Student: The target is small ribosomal subunit protein uS8 from Francisella tularensis: MSMQDPIADMFTRIRNGLSAEKEFVSVPFSKIKMEIANFLVNEGYIKSCSKGTTSMGHPSIEVELKYHAGAPVIEMIKRVSRPSLRIYKSHADLPKVYGGYGVAIVSTSKGLVSDRKARDLGVGGEIIGYVA

The starting binder is an antibody Fv: VH: QVQLVQSGAEVKKPGSSVKVSCKASGYNFNQYVISWVRQAPGQGLEWMGRIWPQFDYTNYAQKFQGRVTITADKSTSTAYMELSSLRSEDTAVYYCARDLIKPGKRLPMDYWGQGTTVTVSS VL: QSVLTQPPSASGTPGQRVTISCSGSSSKLGTRLVNWYQQLPGTAPKLLIYDNNKRPRGVPDRFSGSKSGTSASLAISGLQSEDEADYYCAAWGRGASGVVFGGGIKLTVL

Predicted complex (target, then binder):
């Protein structure tokens, strides 16, 4: 029983936490997951994130979930690229997520950026996921 | 102008399935969510689920989880709702409706289809 | 079950003001935005009010919404015979999974 996609696991923990109306969820730490969490803060989808430690001493990311008027701010969070099938797009081929109301999380040579920022910078990259 | 046109009335036997279509026009289908709502005779509105056509991403009401399947065909701008294992209490008018959901803001079902009557009788 | 409660019926006379209520079954409704739908006989529902008190384009200003605590209200001033319809409140339900409608209220114009 190995974790085949740690980013998909992170998104599932966020989704389940929102469905259960939790204030926080704990995600096993990794550098890329911390970058994704920081991206979600900067885009306004979660309230905060910080490094933490589980009761067993393992490093974690503590994600503070965000709600507006009692409803989750994240309505949809979907893993796109998978370890078995990576999805790359040029800046010109990046999709508009939900007509521009959502974002794509794009891993580029300039770091983890939104689809809008990637187009502005003229860079493409791996599409990590969609959030709306 | 925004339109949602649904398939015609259906009569079904208990235990069978029904699939209702909802063809959208007058807007970019991929940029909106489609919700499905039903209304039994003399009863209120009941939300069943929704689909984000751009992503084939669905949410289902707990009551219908396991019996309802919502799909979309982006090439025809059409959403579908399939309800299986039909019972007499599934007799209702079934509506599709358009949603727009922004980060931190909701624009609720602002345009509705005309409704599709499904009658389940033994 | 619905977490939104509406009385089953209301009535008014032409020209009067009528208020239609919707209340929550839990404290979580107190922070949630409420929408209102009008359903004329034999027709699909129509969005009437969103985000507690906002009117979509084309909805007359005699329709107004408000919310106080766990109770929401739809007010109809200058009541007209064509206002005879069923009215539903709606809000985001328990958890993150969907919309909940109130049971509906039948408004009769006498």

How does it sit?

Tutor: All structures and binding changes here are computed, not measured. Numbering runs sequentially along each chain; residues marked heavy or light are the binder's, and the rest are the target's.

Heavy Trp52 and Phe55, in CDR-H2, cover a largely hydrophobic patch around Met76, Tyr98 and Tyr130. Heavy Gln54 hydrogen-bonds to the target's backbone, while heavy Arg50 and Arg106 form salt bridges with Glu75. The light chain meets Glu21 and the loop from Ala69 to Ala71.

Student: In round one, heavy Trp52 touches Glu75, Met76, Tyr98 and Ala132, heavy Ile101 meets Glu75 and Tyr98, and light Trp92 rests on Ala71. Do heavy Trp52Met, heavy Ile101Leu and light Trp92Arg improve or worsen binding?

Tutor: They improve predicted binding, so this becomes the parent, the design that further swaps build on. Heavy Met52 keeps Met76 and Tyr98, heavy Leu101 adds packing against Tyr98 and Ala132, and light Arg92 stays on Ala71. The reshaped hydrophobic side chains may fit better, though no swap can be credited alone.

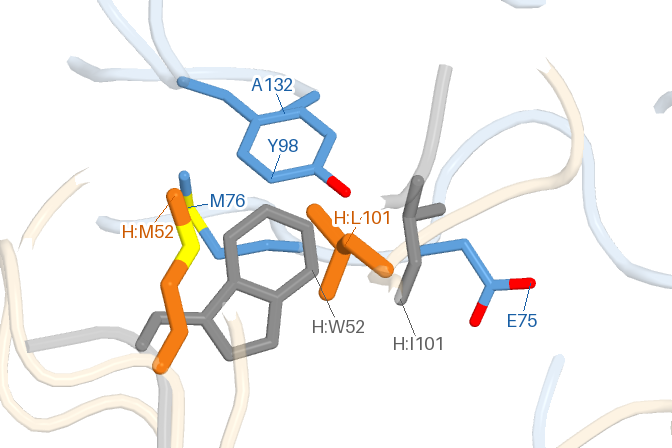
Heavy Ile101Leu and Trp52Met beside Glu75, Met76, Tyr98 and Ala132, with old side chains gray, new ones orange and target residues blue. These views use one predicted model apiece and draw its polar contacts as dashes; only those that persist from model to model count as bonds in the text.

Student: Heavy Arg50 pairs with Glu75, heavy Tyr57 meets Arg15 and Met76, heavy Lys102 meets Val73 and Ala132, and light Arg94 touches Glu21. Would heavy Arg50His, Tyr57Phe and Lys102Trp with light Arg94Tyr be a step backward?

Tutor: Yes, modelled binding worsens greatly. No reliable pose emerges, so the new contacts are unknown. Removing a salt bridge and hydrogen-bonding groups together may be too much.

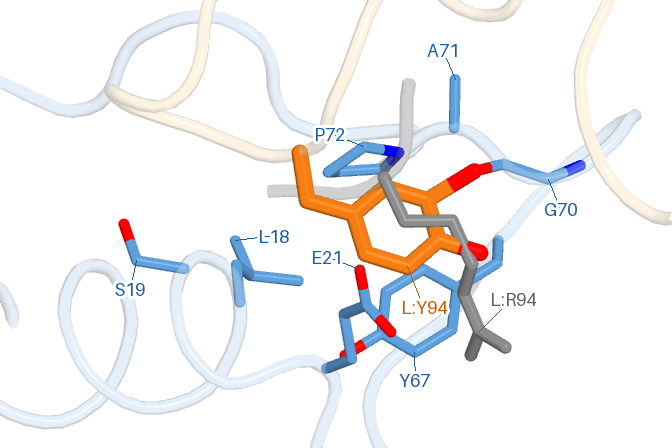
Light Arg94Tyr near Glu21, Tyr67 and Gly70.

Student: Heavy Gln31 touches Gly99, heavy Arg106 now lies against Tyr98 and Tyr101, light Ala96 grazes Ser19, and heavy Asn30 has no lasting contact. Do heavy Asn30Thr, Gln31Asp and Arg106Pro with light Ala96Gly make a stronger binder than the parent?

Tutor: No, it is predicted to be equivalent. The pose shifts, and heavy Asp31 hydrogen-bonds to Gly99's backbone while heavy Pro106 loses contact. Gains and losses may cancel.

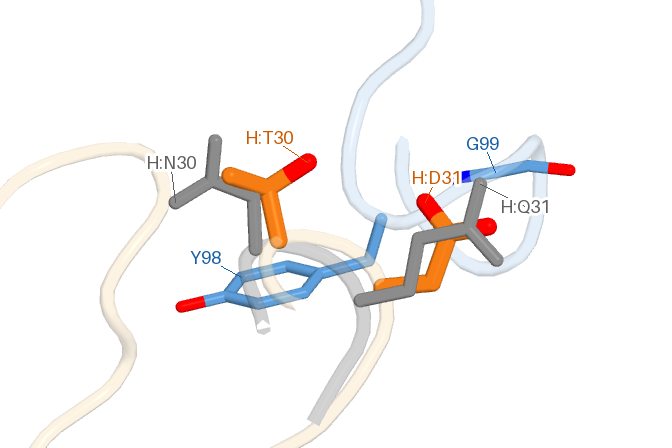
Heavy Gln31Asp and Asn30Thr beside Tyr98 and Gly99.

Student: Take heavy Asn30Thr and Gln31Asp again, near Gly99, adding heavy Asp99Glu and light Ser97Thr at noncontacting positions. What happens to affinity?

Tutor: Computed affinity rises slightly, making this the parent. Heavy Thr30 and Asp31 only brush Tyr98, the latter also Gly99, and the other new residues stay clear. Heavy Phe55 gains packing on Lys78, but other contacts disappear, leaving the small gain unexplained.

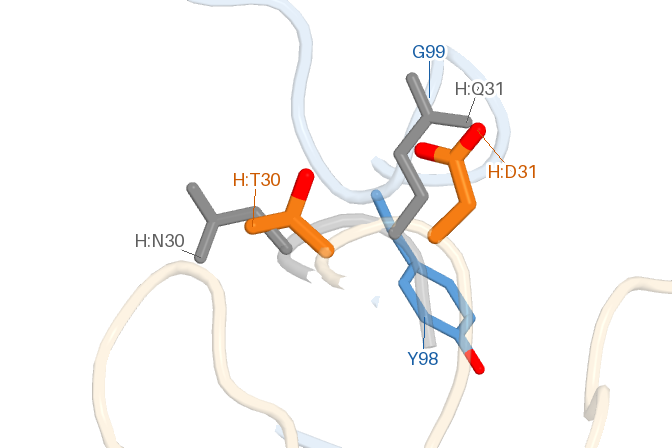
Heavy Gln31Asp and Asn30Thr with the target's Tyr98 and Gly99.

Student: Light Thr31 shares a backbone hydrogen bond with Gly70, while heavy Leu100 and light Gly98 lack steady contacts. If we make heavy Leu100Glu with light Thr31Lys and Gly98Ser, do we lose affinity?

Tutor: Yes, predicted affinity falls. Light Lys31 keeps the backbone bond and the other two remain unengaged, but light Lys28 loses its salt bridge to Glu21. The cost may be indirect, through altered loop shapes.

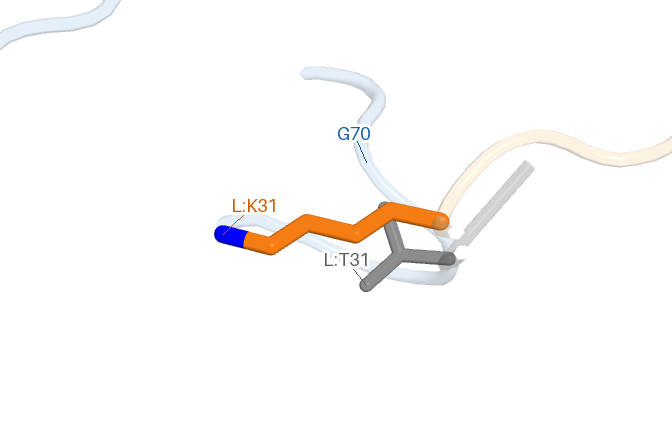
Light Thr31Lys beside Gly70.

Student: Heavy Gln54 hydrogen-bonds to the backbone of Lys96 and Tyr98, and light Arg94 skims Glu21. Can you tell me whether heavy Gln54Met with light Arg94Glu improves or worsens binding?

Tutor: It worsens it, in the model. Heavy Met54 rests on Tyr98 but lacks the amide that made those bonds, a plausible cost. Light Glu94 grazes Ser19 and Glu21, so repulsion between acids could contribute.

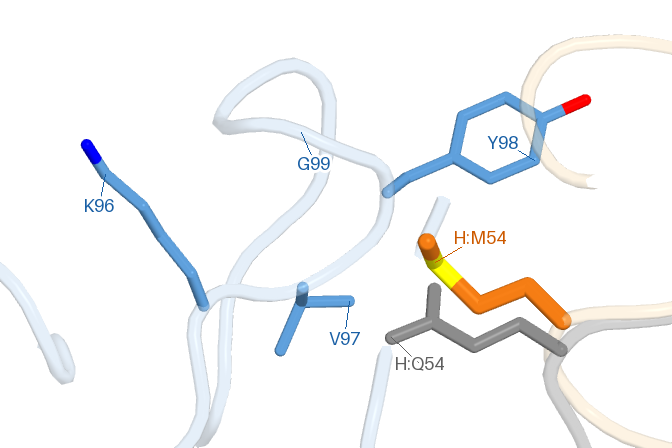
Heavy Gln54Met beside Lys96, Val97, Tyr98 and Gly99.

Student: Heavy Tyr57 lies against Met76 and Lys78, heavy Lys102 touches Tyr101, light Ala96 brushes Pro72, and heavy Pro103 is free. Would heavy Tyr57Val, Lys102Tyr and Pro103Ile with light Ala96Val set us back?

Tutor: Yes, binding is expected to worsen. Heavy Val57 keeps only Met76, heavy Tyr102 and Ile103 meet Tyr101, the latter also Tyr45, and light Val96 is out of contact. The pose shifts and salt bridges to Glu21 and Glu75 break, perhaps outweighing the added packing.

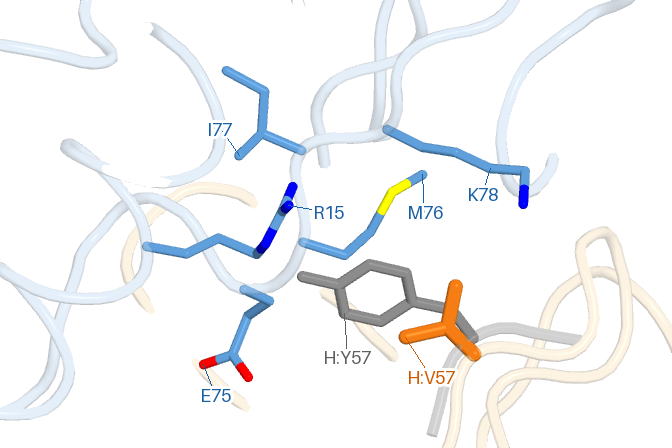
Heavy Tyr57Val near Arg15, Met76 and Lys78.

Student: In this round, heavy Tyr32 in CDR-H1 just reaches Tyr98, and light Gly30 in CDR-L1 has no steady partner. Is heavy Tyr32Asn with light Gly30Ala stronger than the parent?

Tutor: Yes, it is predicted to be stronger, and becomes the parent. Neither new residue holds the target, but heavy Asp31, Met52 and Gln54 all gain contacts with Tyr98. The loops may settle better around that ring, though either swap could be responsible.

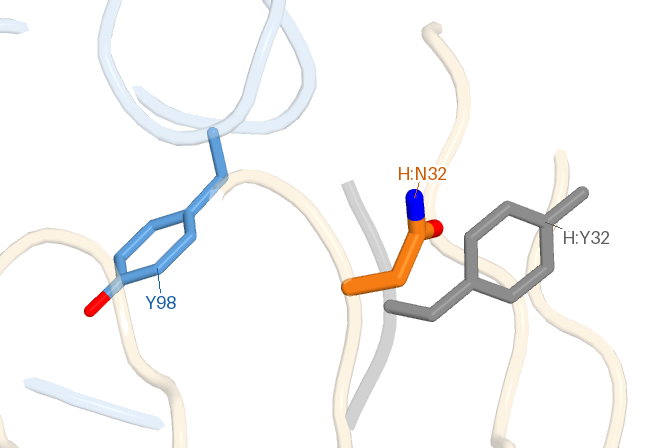
Heavy Tyr32Asn near Tyr98.

Student: Heavy Asn28Thr, heavy Asp56Gly and light Gly98Ser all replace noncontacting residues. What do they do to affinity?

Tutor: They leave computed affinity about unchanged. The new residues also stay off the target. Light Arg94 loses contacts while light Arg32 gains a salt bridge to Glu21, possibly compensating.

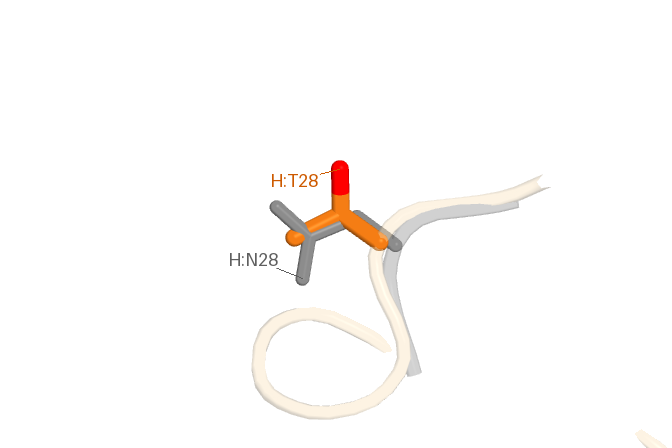
Heavy Asn28Thr, with no target residue close enough to show.

Student: Light Leu29 makes no stable contact, and light Thr97 grazes Glu75. Do we lose affinity with light Leu29Met and Thr97Val?

Tutor: No, predicted affinity is kept. Neither new side chain engages the target, which probably explains why so little changes.

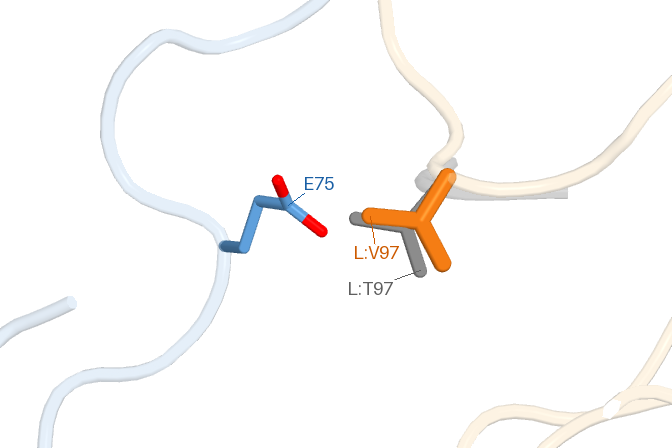
Light Thr97Val near Glu75.

Student: Heavy Tyr57 hydrogen-bonds to Arg15 and rests on Met76; light Thr31 skims Ala69 and Gly70. Do heavy Tyr57Arg and light Thr31Phe improve or worsen binding?

Tutor: They worsen modelled binding sharply. Heavy Arg57 keeps Met76 and bonds to Glu75's backbone, but brings positive charge close to Arg15. That repulsion is the likelier cause, since light Phe31 makes a backbone bond with Gly70.

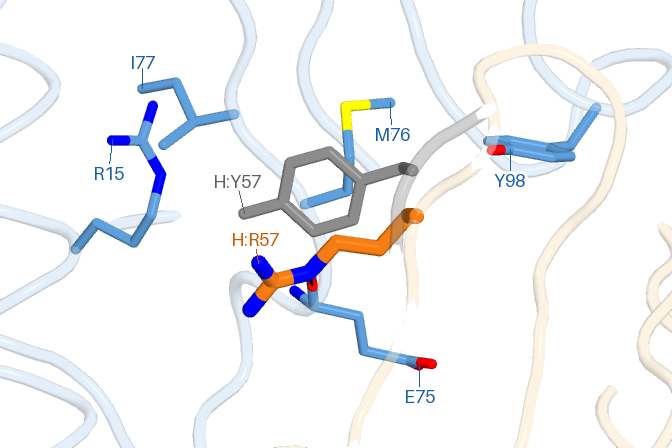
Heavy Tyr57Arg beside Arg15, Glu75 and Met76.

Student: Heavy Met52 sits against Met76 and Tyr98, while light Val99 is off the interface. Would heavy Met52Phe with light Val99Ser be a step backward?

Tutor: No, the prediction is more like standing still. Heavy Phe52 trades Met76 for Glu75 but keeps its packing and backbone bond with Tyr98, and light Ser99 stays clear. Phenylalanine seems an adequate substitute here.

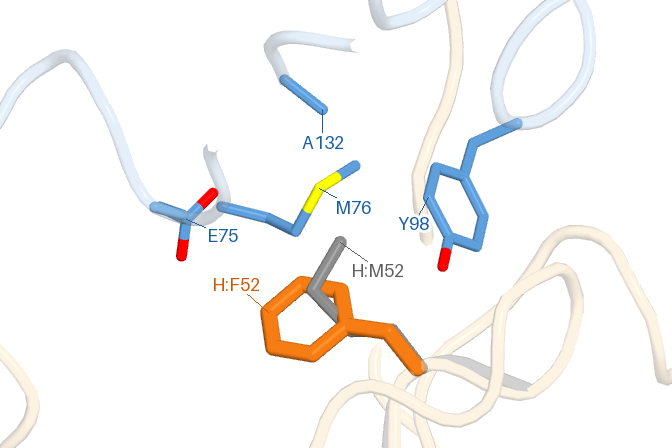
Heavy Met52Phe among Glu75, Met76, Tyr98 and Ala132.

Student: Heavy Asp31 touches Tyr98, heavy Arg106 pairs with Glu75 and lies on Tyr101, and light Thr31 brushes Ala69 and Gly70. Is the variant with heavy Asp31Asn, heavy Arg106Pro and light Thr31Arg stronger?

Tutor: No, it is predicted to be weaker. Heavy Asn31 and light Arg31 keep similar contacts, but heavy Pro106 retains only Tyr101. Losing the salt bridge may matter: the earlier, neutral round with this proline began from a parent lacking that bridge.

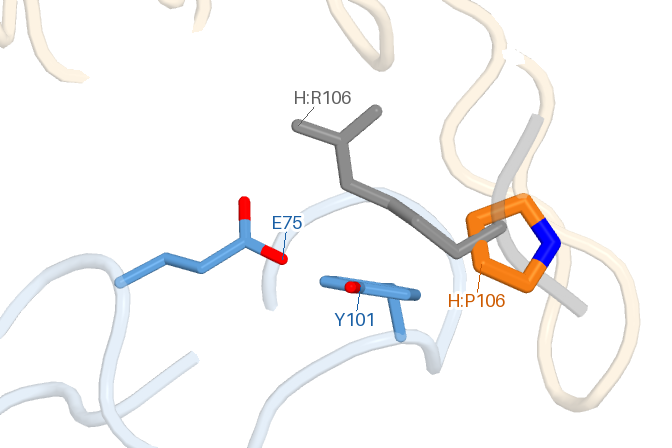
Heavy Arg106Pro beside Glu75 and Tyr101.

Student: Light Arg32 grazes Ala69 and Gly70, while light Arg94 touches Glu21, Tyr67 and Gly70. Tell me what light Arg32Phe and Arg94Leu do to affinity.

Tutor: They leave it essentially unchanged in the model. Light Leu94 keeps Glu21 and Gly70, light Phe32 settles on Gly70, and light Gly95 gains backbone bonds to Ser19 and Glu21. This edge apparently manages without those positive charges.

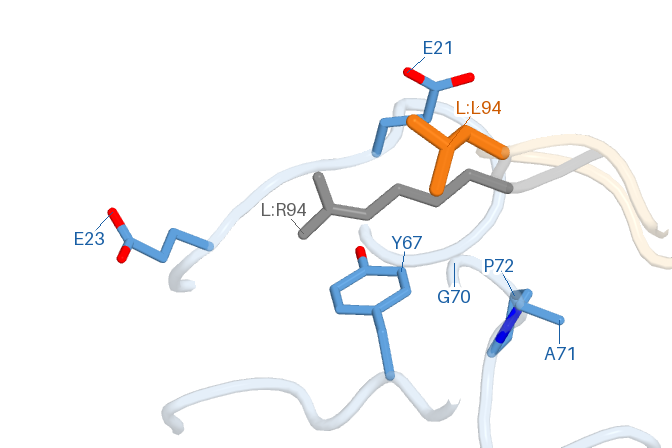
Light Arg94Leu near Glu21, Tyr67 and Gly70.

Student: Light Thr31Lys changes the residue skimming Ala69 and Gly70, while heavy Ile34Met, heavy Asp56Gly and light Val99Ser change noncontacting ones. Together, do they cost affinity?

Tutor: No, expected affinity holds. Among the new residues, only light Lys31 engages, through a backbone bond with Gly70. Neighboring light-chain residues exchange contacts around Glu21, seemingly an even trade.

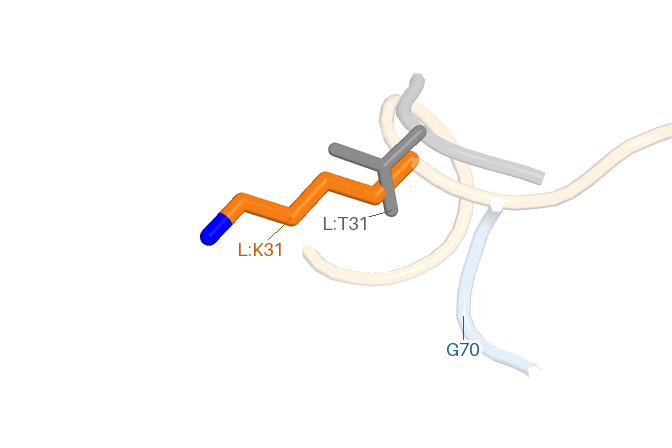
Light Thr31Lys next to Gly70.

Student: Heavy Arg50 bonds to Glu75, and heavy Lys102 brushes Tyr101. Light Arg94 meets Glu21, Tyr67 and Gly70, and light Gly95 skims the surface around Ser19. Do heavy Arg50Thr and Lys102His with light Arg94Val and Gly95Ile improve or worsen binding?

Tutor: Neither; the prediction looks neutral. Heavy Thr50 and light Ile95 lose contact, heavy His102 still brushes Tyr101, and light Val94 keeps Glu21. The lost salt bridge appears dispensable, perhaps offset by a new one between light Arg32 and Glu21.

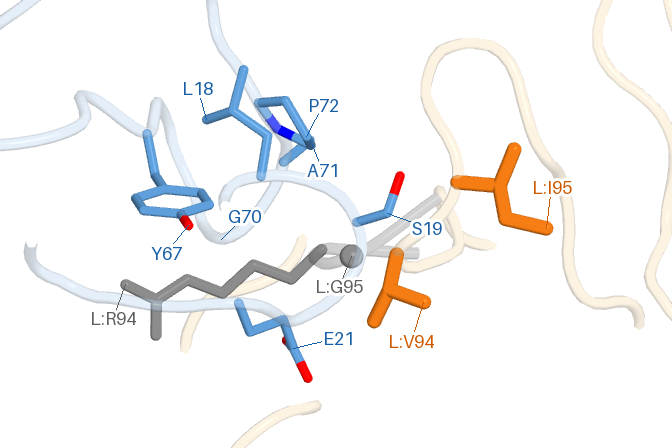
Light Arg94Val and Gly95Ile near Ser19, Glu21 and Gly70.

Student: Heavy Asp31 and Met52 both touch Tyr98, and the methionine also reaches Met76. Would heavy Asp31Gln and Met52Val be a step backward?

Tutor: Yes, computed binding worsens. Both still touch Tyr98, but heavy Val52 loses Met76 and the backbone bond to Tyr98, and heavy Arg50 releases Glu75. Short, branched valine may fill this space poorly.

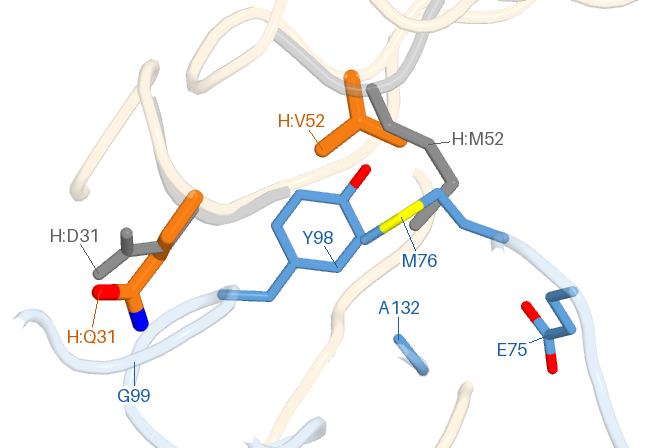
Heavy Met52Val and Asp31Gln near Met76, Tyr98 and Gly99.

Student: Heavy Asp31 rests on Tyr98, heavy Gln54 bonds to the backbone of Lys96 and Tyr98, and heavy Asn59 grazes Glu75. Do heavy Asp31Tyr, Gln54Leu and Asn59His give a stronger binder?

Tutor: No, a far weaker one by prediction. Heavy Tyr31 covers Tyr98 and Gly99, and heavy His59 bonds to Glu75's backbone, but heavy Leu54 merely leans on Val97 and Tyr98. As with methionine there, packing probably cannot replace the amide's hydrogen bonds.

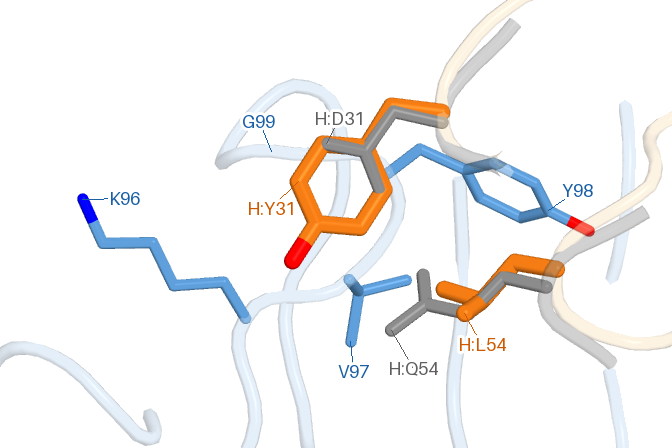
Heavy Gln54Leu and Asp31Tyr beside Lys96, Val97, Tyr98 and Gly99.

Student: Heavy Tyr57 holds Arg15 and Met76, heavy Arg106 holds Glu75 and Tyr101, and light Gly95 sits loosely by Ser19 and Glu21. If we make heavy Tyr57Phe, heavy Arg106Met and light Gly95Lys, do we lose affinity?

Tutor: Yes, predicted affinity falls steeply. Heavy Phe57 contacts Glu75 and Met76 but has no hydroxyl for Arg15, and heavy Met106 keeps Tyr101 without the Glu75 salt bridge. Light Lys95 lies against Ser19 and Glu21. The lost polar bonds are plausible causes, though their effects cannot be separated.

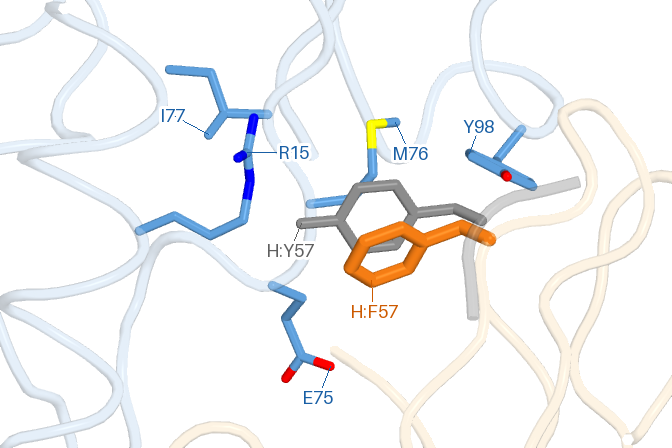
Heavy Tyr57Phe beside Arg15, Glu75 and Met76.

Student: Which design comes out best overall?

Tutor: The parent from round eight, predicted to bind far better than the start: VH: QVQLVQSGAEVKKPGSSVKVSCKASGYNFTDNVISWVRQAPGQGLEWMGRIMPQFDYTNYAQKFQGRVTITADKSTSTAYMELSSLRSEDTAVYYCARELLKPGKRLPMDYWGQGTTVTVSS VL: QSVLTQPPSASGTPGQRVTISCSGSSSKLATRLVNWYQQLPGTAPKLLIYDNNKRPRGVPDRFSGSKSGTSASLAISGLQSEDEADYYCAARGRGATGVVFGGGIKLTVL

It carries heavy Asn30Thr, Gln31Asp, Tyr32Asn, Trp52Met, Asp99Glu and Ile101Leu, plus light Gly30Ala, Trp92Arg and Ser97Thr. Its interface is modelled with confidence.

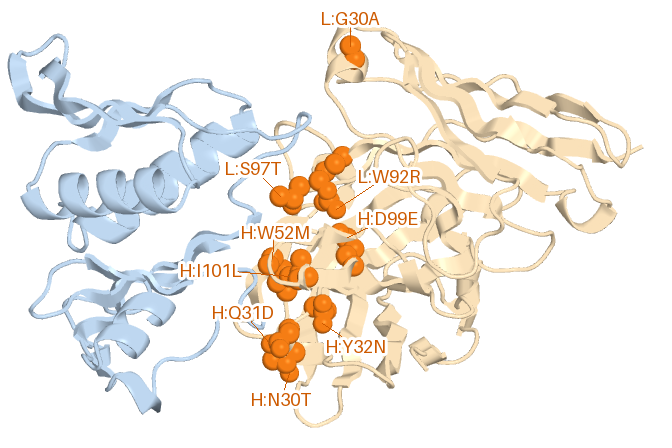
The final complex, with the target pale blue, the binder pale orange and side chains that differ from the start as orange spheres.

Student: So what does this target want from a binder?

Tutor: The predictions favor surrounding Tyr98 and Met76 with hydrophobic side chains: methionine or phenylalanine at heavy 52, alongside heavy Phe55 and Leu101. They also favor specific polar partners: heavy Gln54 for the backbone of Lys96 and Tyr98, heavy Tyr57 for Arg15, and heavy Arg106 for Glu75. The light-chain edge near Glu21 and Gly70 is more tolerant, accepting leucine or valine at light 94.

Because the swaps come in groups, these preferences are inferences. They argue against valine at heavy 52, losing the amide at heavy 54, giving up heavy Arg106's salt bridge, and replacing heavy Tyr57, whether by dropping its hydroxyl or by putting positive charge beside Arg15.